# Antibody Fv variants against dephospho-CoA kinase

Target, dephospho-CoA kinase from Eubacteriales: MQTIGMMRSKMGSDSMVRTIGLTGGIASGKSTASSILKKFGASIIDADKIARKVVEKGKPALKEIVEFFGADLLLEDGTLDRKKLGTLVFNDSILLEELNRITHPHIYQEIIDEINWYKKTDHNHVIILDAALLIEMKLMDLVEEVWLISVPEEIQLARLMERENISLEDAKKRVKAQMALEEKKQYAHRIIDNSKDVVYLKSQLEEIWNRLI

Starting Fv, with heavy (H:) and light (L:) chains each numbered sequentially: VH: EVQLQESGPSLVKPSQTLSLTCSVTGDSITSERWSWIRKFPGNKLEYMGYIISGGYTRYHPSLKSRISITRDTSKNQHYLQLSSVTTEDTATYYCANGGLEYWGEGTLVTVSA VL: DIVLTQSPATLSVTPGDSVSLSCRASQSVFSHLHWYQQKSHESPRLLIKYATLRESGIPSRFSGSGSGTDFTLSINSVETEDFGMYFCQQDFVFPPTFGGGTKLEIK

Co-folded model of the target and the binder:
């Protein structure tokens, strides 16, 4: 068993890198899954970190944001006032759509650059694109498979209420603001259940991981 | 269904400002972005820019110094102004929604002395 | 700006023929490539969005394929109403840009 698996891994993985999109709804435990996969040996590309990086001072996307929304979004040091921008787009879905339209090509390019960097270093055979908004921002175009970390809504709400110390009504509003779980499932090649403990989550991920390598 | 119609002068002299109106009818609530596109002789299409609610605009970099797109939501109209025109601005001008799913009929504007 | 190169410039066919029209982007636009038809004295008509998704009301003989930099519009069994200009358009990077067009004409 182990010898046959090692032979396939050595023959198939030396020239092939797998790119996986990892997503999940709010309070699904996607970050825990990402941490487990990193320990298995995956290279993790954090799309939320990239989204912040592309709008840093001196970056083209910041210039484009300022040209569209106005220079009053800059702090005195020339960096983006993220709180002001966040408030502006939170109350206006059209402005949020435009912000995404401005930033999307830059995020795509940065993700591609990181994927290519990992491929060039040849020390990783599995690259995980970790993105809460993978589907909403059409980032699945950049990956071979989409994995969805899933929890029942009742568990999602309970975890969100405890984590954020908010009411059931506020938790429901946050969950309702994102794409419905059933819609996300339509894009997923694999659905990973995180309704139980971390041992259960890890065992599912390990089974999937062993089939990749 | 959304319908769009361009109107304005068909002849403009060099150095003047080209001014066009796009009138929108039908259900415009689902589209909040309105575009201007032009088609030159020889079938070359050029996206000029757009406007969204609140008056935010985005323009083709080559036109940014000469173009203005504005709107009047009470009339369901948006407007194109292109200043300092030359004969190279001769084109059929279209308005469209942001996704370029619905286009007006187009209006030919000739820039000639 | 992203340059879209369409080929051939002109394609002469007999009704009933099947054809393929090419669009090549100067850099990846992923799936953000759309196809339009423009007949004489008409406005452009959206045929295919996001490389492969046929717009409502477009006959099934039209199909799109490709991603990244290379895209194809296919017309199976060309009909007389299909003759005209075909343009590809990308909206991945602002400004949106159009290809130079392919003229589909009767042989």
């Amino acid at each position: 068993m182990q010898t046959i698996g090692m032979m396939r891994s050595k023959m198939g993985s030396d020239s092939m890198v797998r790119t996986i999109g990892l997503t999940g709804g709010i309070a699904s435990g996607k970050s825990t899954a990402s941490s487990i996969l990193k320990k298995f040996g995956a290279s993790i590309i954090d799309a939320d970190k990239i989204a912040r990086k592309v709008v840093e001072k001196g970056k083209p996307a910041l210039k484009e944001i300022v040209e569209f929304f106005g220079a009053d979004l800059l702090l005195e040091d020339g960096t983006l006032d993220r709180k002001k921008l966040g408030t502006l787009v939170f109350n206006d879905s059209i402005l949020l759509e435009e912000l995404n339209r401005i930033t999307h090509p830059h995020i795509y390019q940065e993700i591609i650059d990181e994927i290519n960097w990992y491929k060039k270093t040849d020390h990783n055979h599995v690259i995980i694109l970790d993105a809460a908004l993978l589907i909403e921002m059409k980032l699945m175009d950049l990956v071979e498979e989409v994995w969805l970390i899933s929890v029942p809504e009742e568990i999602q709400l309970a975890r969100l209420m405890e984590r954020e110390n908010i009411s059931l009504e506020d938790a429901k509003k946050r969950v309702k603001a994102q794409m419905a779980l059933e819609e996300k499932k339509q894009y997923a090649h694999r659905i990973i259940d995180n309704s139980k403990d971390v041992v259960y989550l890890k065992s599912q991920l390990e089974e999937i991981w062993n089939r990749l390598i | 269904e959304v319908q769009l119609q361009e109107s304005g002068p068909s002849l403009v002299k060099p150095s003047q400002t080209l001014s066009l109106t796009c009138s929108v009818t039908g259900d415009s609530i689902t589209s909040e972005r309105w575009s201007w596109i032009r088609k030159f002789p020889g079938n070359k299409l050029e996206y000029m820019g757009y406007i969204i609610s609140g008056g935010y605009t985005r323009y083709h970099p080559s036109l940014k110094s000469r173009i203005s797109i504005t709107r009047d939501t009470s009339k369901n109209q948006h407007y194109l102004q292109l200043s300092s025109v030359t004969t190279e601005d001769t084109a059929t001008y279209y308005c469209a929604n942001g996704g370029l799913e619905y286009w007006g009929e187009g209006t030919l504007v000739t820039v000639s002395a | 700006d992203i340059v879209l190169t369409q080929s051939p410039a002109t394609l002469s066919v007999t009704p009933g023929d099947s054809v393929s029209l090419s669009c090549r982007a100067s850099q990846s636009v992923f799936s953000h490539l759309h196809w339009y038809q423009q007949k004489s004295h008409e406005s452009p008509r959206l045929l295919i969005k996001y490389a492969t998704l046929r717009e409502s009301g477009i006959p099934s003989r039209f199909s799109g394929s490709g991603s990244g930099t290379d895209f194809t519009l296919s017309i199976n069994s060309v009909e007389t109403e299909d003759f005209g200009m075909y343009f590809c358009q990308q909206d991945f990077v602002f400004p949106p840009t159009f290809g130079g067009g392919t003229k589909l004409e009767i042989k």

All structures and outcomes here are computed predictions, and none rests on a binding measurement.

## The CDR-H1 and CDR-L1 loops

Round 1 introduced H:Arg33Trp in CDR-H1. The arginine formed a salt bridge with Glu98 of the target (target residues carry no prefix) and lay near the like charge of Arg101. The variant underperformed the starting design in silico by a wide margin and was dropped. It could not be placed on the target with confidence, so no new contacts could be assigned. Tryptophan cannot pair with a carboxylate as arginine does, and its rigid ring needs more room. Either problem may have outweighed any relief of repulsion from Arg101.

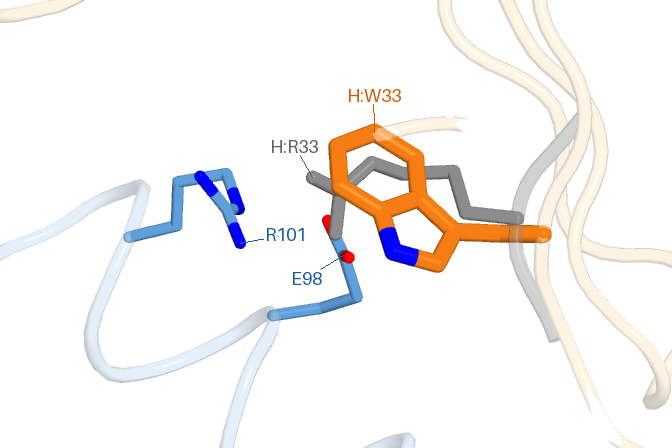
H:Arg33Trp is shown near Glu98 and Arg101 with the variant laid onto the earlier design's pose, the old side chain in gray, the new one in orange and target residues in blue. Throughout, dashed lines are the polar contacts of just the one model drawn; the text counts only contacts that most of the models share.

In round 2, the edit was L:His32Trp in CDR-L1, where the histidine had no consistent contact with the target. This variant outperformed the starting design in silico and became the running best. The tryptophan rested against His104 and Lys138 and formed a hydrogen bond with Tyr108. Additional contacts appeared between L:Tyr50 and Lys138, L:Phe92 and His104, and H:Ser53 and Ile94. The larger, more hydrophobic ring probably filled space that histidine had left open, covering the His104 ring and the aliphatic part of Lys138.

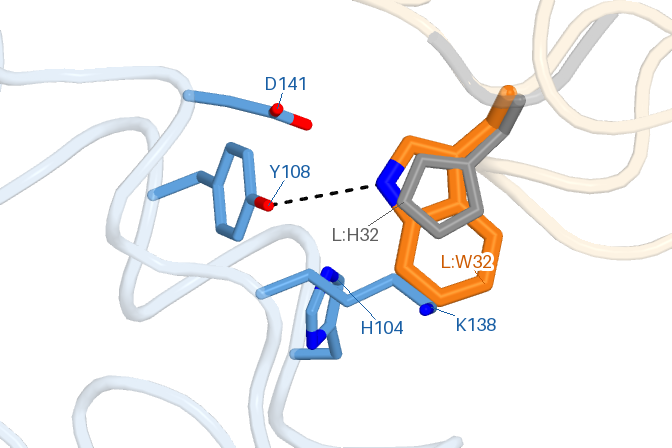
L:His32Trp is shown with target residues His104, Tyr108, Lys138 and Asp141.

## The heavy chain around Phe68, Ile94 and Leu95

Round 3 tested H:Ile52Val in CDR-H2. The isoleucine lay against Phe68, Ile94, Leu95 and Glu98, a largely hydrophobic patch on the target's helices. In silico, the variant was on a par with the running best, and it was not retained. Valine kept Ile94 and Glu98 but no longer reached Phe68 or Leu95, and H:Ser53 lost touch with Ile94. Valine has the same branched, nonpolar character with one carbon fewer, which apparently was enough for this patch.

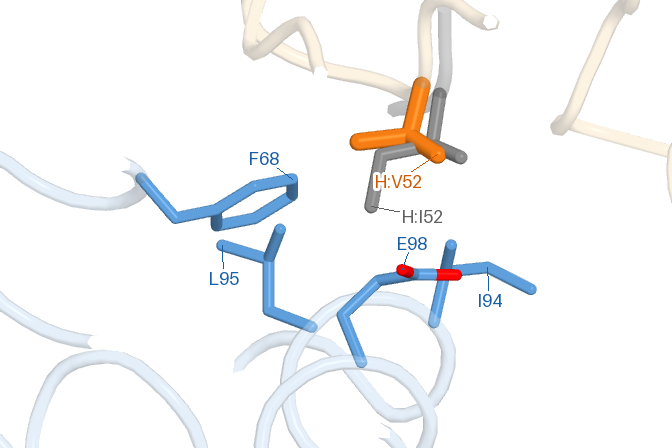
H:Ile52Val is shown with target residues Phe68, Ile94, Leu95 and Glu98.

Round 4 combined H:Glu32Asp in CDR-H1 with H:Gly55Asp in CDR-H2. The glutamate leaned on Ile94, while the glycine made no lasting target contact. Together the edits outperformed the running best in silico, and both were carried forward alongside L:His32Trp. The shorter H:Asp32 only grazed Ile94, H:Asp55 formed no stable contact, and H:Ser53 exchanged Ile94 for Leu95. These contacts did not explain the gain. Drawing a carboxylate back from a hydrophobic residue could have helped, as could a shift in CDR-H2, but neither edit was tested alone and neither could be given the credit.

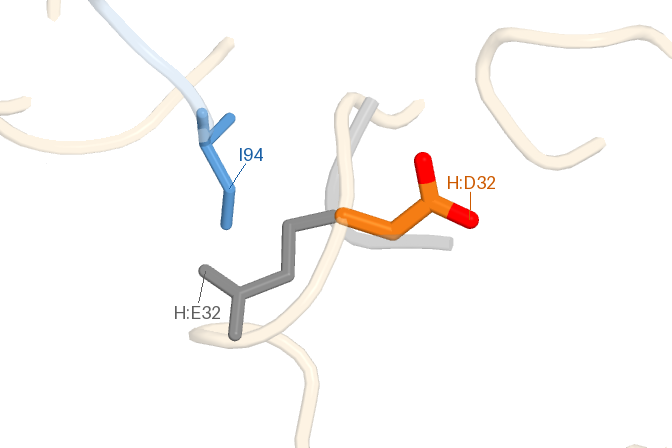
H:Glu32Asp is shown with target residue Ile94.

H:Ile52Val returned in round 5, this time with H:Tyr56Phe in the same loop. The isoleucine contacted Phe68, Ile94, Leu95 and Glu98, and the tyrosine sat against Phe68, Phe69 and Leu95. The pair performed about as well as the running best in silico and was set aside. Valine gave up only Leu95, while phenylalanine preserved all of the tyrosine's contacts. This suggested that the ring at heavy position 56 mattered more than its hydroxyl, as would be expected against aromatic and aliphatic partners.

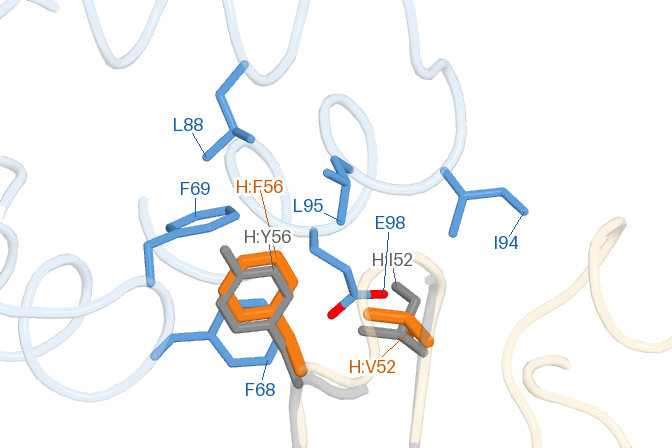
H:Ile52Val and H:Tyr56Phe are shown with target residues Phe68, Phe69, Leu88, Ile94, Leu95 and Glu98.

Round 6 applied H:Ile52Val alone to the running best, now carrying the aspartates from round 4. As before, the isoleucine touched Phe68, Ile94, Leu95 and Glu98. No clear difference emerged in silico, and isoleucine was kept. Both the valine and the neighbouring H:Ser53 were out of contact with Leu95, while the valine's other partners remained. H:Tyr56 also covered Leu95 in the running best, which may be why these losses cost so little.

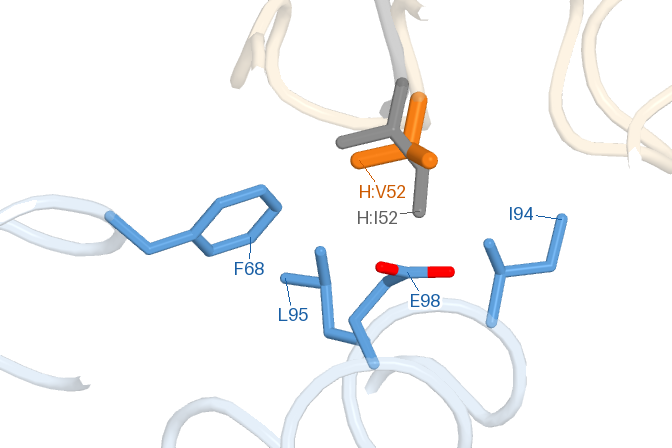
H:Ile52Val is shown among target residues Phe68, Ile94, Leu95 and Glu98.

## CDR-L3 and the heavy-chain loops

Round 7 made the edit L:Phe92Val in CDR-L3, where the phenylalanine ring met His104, Pro105 and Tyr108. The variant underperformed the running best in silico and was discarded. Valine reached only Pro105. Nearby, L:Phe30 lost Asp141 and Leu142 and picked up Pro105 and Gln109, while on the heavy chain H:Ile52 lost Leu95 and H:Ser53 gained Ile94. A short branched side chain probably could not span the ring-rich surface that phenylalanine had covered. The changes in both chains suggested that the Fv had also settled differently on the target.

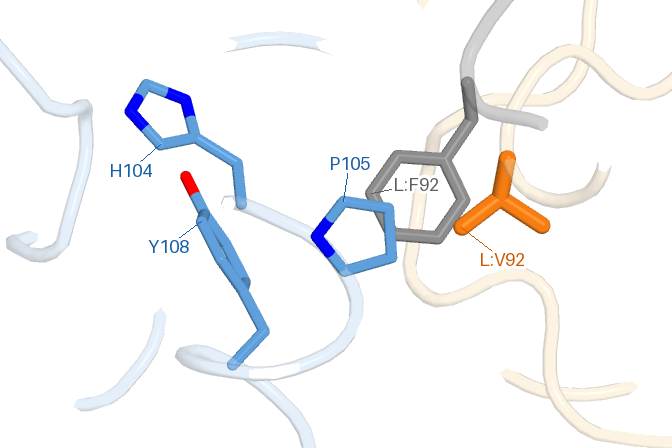
L:Phe92Val is shown with target residues His104, Pro105 and Tyr108.

The edit in round 8 was H:Tyr50Leu in CDR-H2. The tyrosine contacted Phe68 and Glu98 and donated a hydrogen bond to the latter. The leucine variant roughly matched the running best in silico and was not adopted. Leucine merely brushed Glu98 and H:Ser53 lost Leu95, but H:Arg58 formed a new salt bridge with Glu98. The arginine may have compensated for the missing hydroxyl by giving the carboxylate another polar partner.

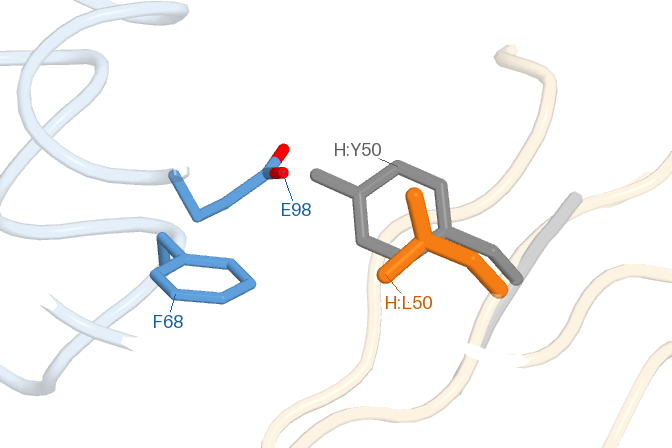
H:Tyr50Leu is shown with target residues Phe68 and Glu98.

Round 9 isolated H:Tyr56Phe, at the position facing Phe68, Phe69 and Leu95. Performance in silico was essentially unchanged, so the running best kept its tyrosine. Phenylalanine made the same contacts. In agreement with round 5, the hydroxyl appeared dispensable, and either ring seemed to suit this hydrophobic cluster.

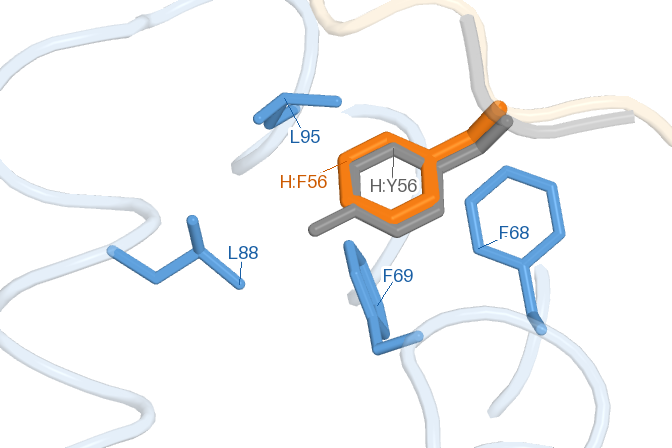
H:Tyr56Phe is shown with target residues Phe68, Phe69, Leu88 and Leu95.

In round 10, H:Thr30Ser altered a CDR-H1 residue that had only marginal contact with Ile94. The variant ran level with the running best in silico and was not carried forward. Serine was just as peripheral, although H:Ser53 gained a contact with Ile94. The methyl group removed by the edit presumably buried little target surface.

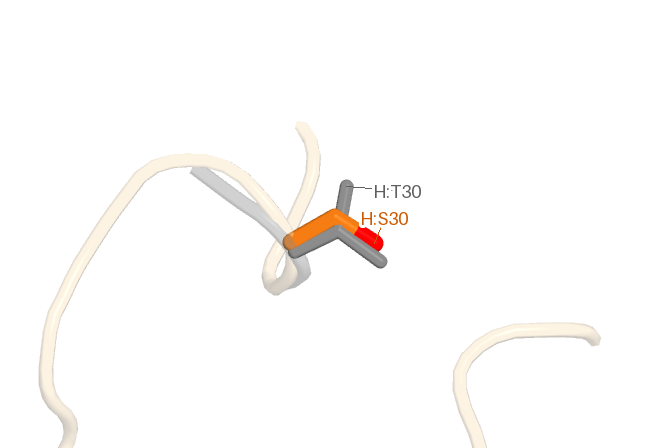
H:Thr30Ser is shown, with no target residue near enough to be drawn.

Round 11 examined L:Val93Ile in CDR-L3, where the valine rested on Pro105. In silico it neither outperformed nor underperformed the running best to any clear degree, and valine stayed. Isoleucine likewise touched Pro105 and found no further partner. A small nonpolar side chain seemed sufficient against the proline ring.

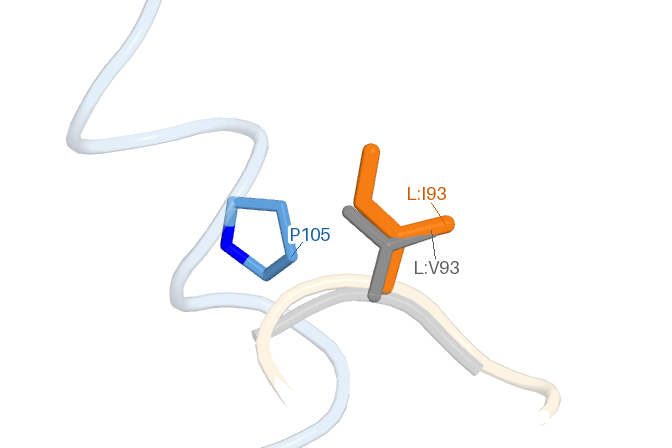
L:Val93Ile is shown with target residue Pro105.

## The surfaces around Glu98, Tyr108 and Asp92

Round 12 paired H:Tyr50Thr with H:Tyr56Phe. H:Tyr50 lay against Phe68 and Glu98, with a hydrogen bond to the glutamate, and H:Tyr56 covered Phe68, Phe69 and Leu95. The result in silico was comparable to the running best, which remained in place. Threonine had no persistent target contact, whereas phenylalanine again kept the contacts of the tyrosine it replaced. H:Arg58 gave up its salt bridge with Glu64 to lie against Glu98 and pair with it instead, and H:Arg33 gained contact with Ile94. As in round 8, a smaller residue at heavy position 50 seemed to let the arginine take over at Glu98.

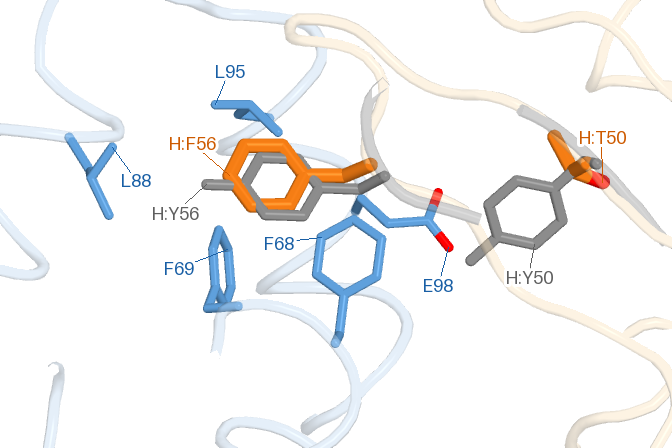
H:Tyr50Thr and H:Tyr56Phe are shown with target residues Phe68, Phe69, Leu88, Leu95 and Glu98.

H:Ser31Asn in CDR-H1 and H:Ile52Val were tested together in round 13. The serine skimmed Ile94, and the isoleucine contacted Phe68, Ile94, Leu95 and Glu98. This combination stayed close to the running best in silico, and neither edit was kept. Asparagine was still only at the fringe of Ile94, valine again fell short of Leu95, and H:Ser53 switched from Leu95 to Ile94. Most of the hydrophobic patch remained covered, which probably accounted for the similar result.

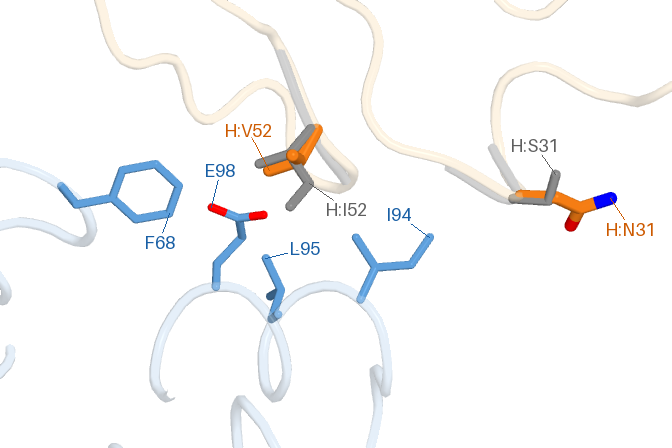
H:Ser31Asn and H:Ile52Val are shown with target residues Phe68, Ile94, Leu95 and Glu98.

Round 14 joined H:Ser31Asn to H:Tyr56Phe, replacing a serine in faint contact with Ile94 and a tyrosine set against Phe68, Phe69 and Leu95. The variant was about even with the running best in silico and did not replace it. Both new residues reproduced the earlier contacts. Heavy position 31 appeared to lie too far out for an exchange of small polar side chains to matter.

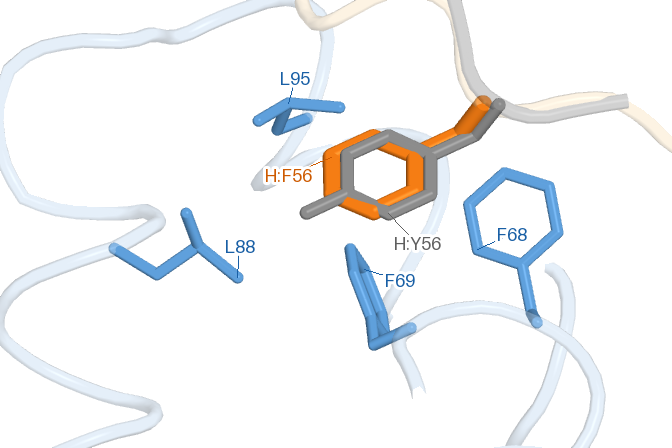
H:Tyr56Phe is shown beside target residues Phe68, Phe69, Leu88 and Leu95.

Round 15 revisited CDR-L1 with L:Trp32Phe. The tryptophan contacted His104 and Lys138 and was hydrogen bonded to Tyr108. Phenylalanine performed much like the running best in silico, and tryptophan was retained. The new ring lay against His104, Tyr108 and Lys138 without forming the hydrogen bond. The gain in round 2 therefore probably came mainly from a hydrophobic aromatic ring occupying this site, a role that the smaller, more polar histidine had not filled.

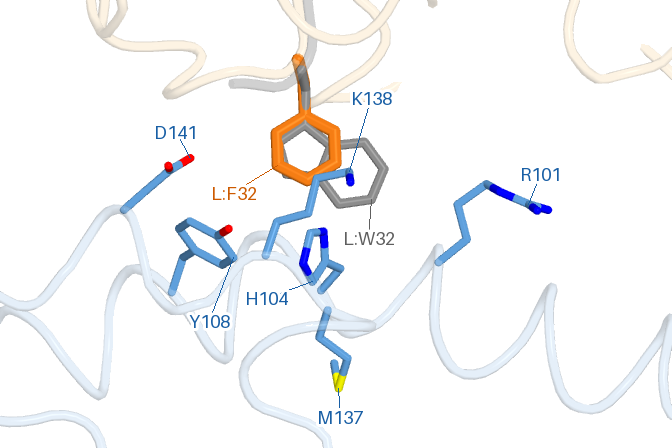
L:Trp32Phe is shown with target residues Arg101, His104, Tyr108, Met137, Lys138 and Asp141.

Round 16 introduced H:Ser53Tyr in CDR-H2. The serine formed a hydrogen bond with Asp92, in a target loop, and touched Leu95. In silico, the variant heavily underperformed the running best and was rejected. Tyrosine contacted Ile94 and Leu95, but the bond to Asp92 was gone. Its hydroxyl sits much farther from the backbone than that of serine, and its ring may have crowded a close approach between the proteins. The added hydrophobic contact apparently did not make up for this.

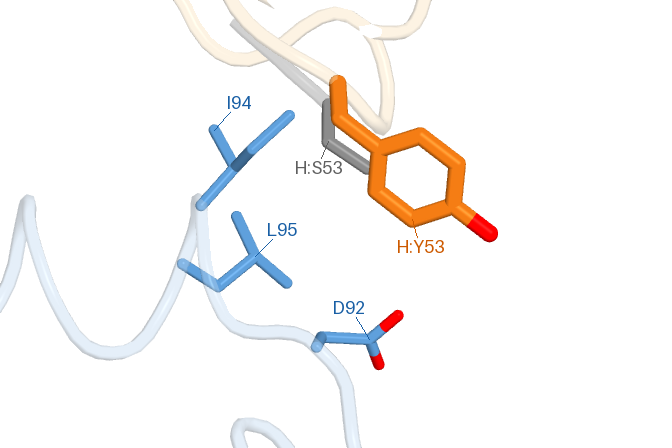
H:Ser53Tyr is shown with target residues Asp92, Ile94 and Leu95.

## The complete interface

The overall best design was the one from round 4, carrying L:His32Trp, H:Glu32Asp and H:Gly55Asp. It far outperformed the starting design in silico, and its interface was predicted with confidence.

Its sequence was: VH: EVQLQESGPSLVKPSQTLSLTCSVTGDSITSDRWSWIRKFPGNKLEYMGYIISGDYTRYHPSLKSRISITRDTSKNQHYLQLSSVTTEDTATYYCANGGLEYWGEGTLVTVSA VL: DIVLTQSPATLSVTPGDSVSLSCRASQSVFSWLHWYQQKSHESPRLLIKYATLRESGIPSRFSGSGSGTDFTLSINSVETEDFGMYFCQQDFVFPPTFGGGTKLEIK

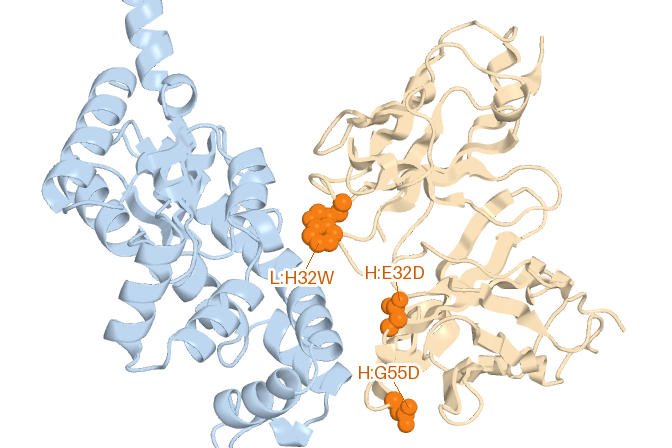
The whole final complex is shown with the target in pale blue, the binder in pale orange and the side chains that differ from the start as orange spheres.

On the light-chain side, the predictions favored hydrophobic aromatic rings against the target's His104, Pro105, Tyr108 and Lys138. These meant tryptophan or phenylalanine at light position 32 and phenylalanine at 92, with valine or isoleucine sufficient at 93. The modelled interface also included L:Phe30 against Tyr108, Ile112, Asp141 and Leu142, L:Tyr50 against Lys138, hydrogen bonds from L:Ser31 to Asp141, and a salt bridge from L:Asp91 to Arg101. Those binder positions were never edited, so their preferences remained untested.

On the heavy-chain side, the predictions favored H:Arg33 opposite Glu98 and the small hydroxyl side chain of H:Ser53 beside Asp92. The hydrophobic patch of Phe68, Phe69, Ile94 and Leu95 accepted isoleucine or valine at heavy position 52 and tyrosine or phenylalanine at 56. Position 50 tolerated smaller residues, possibly because H:Arg58 could engage Glu98. The aspartates at heavy positions 32 and 55 were favored as a pair, for reasons left unresolved, while conservative edits at 30 and 31 offered nothing.

The changes to avoid, according to the predictions, were bulky aromatics in place of H:Arg33 or H:Ser53, and side chains too small to cover the target at light positions 32 and 92.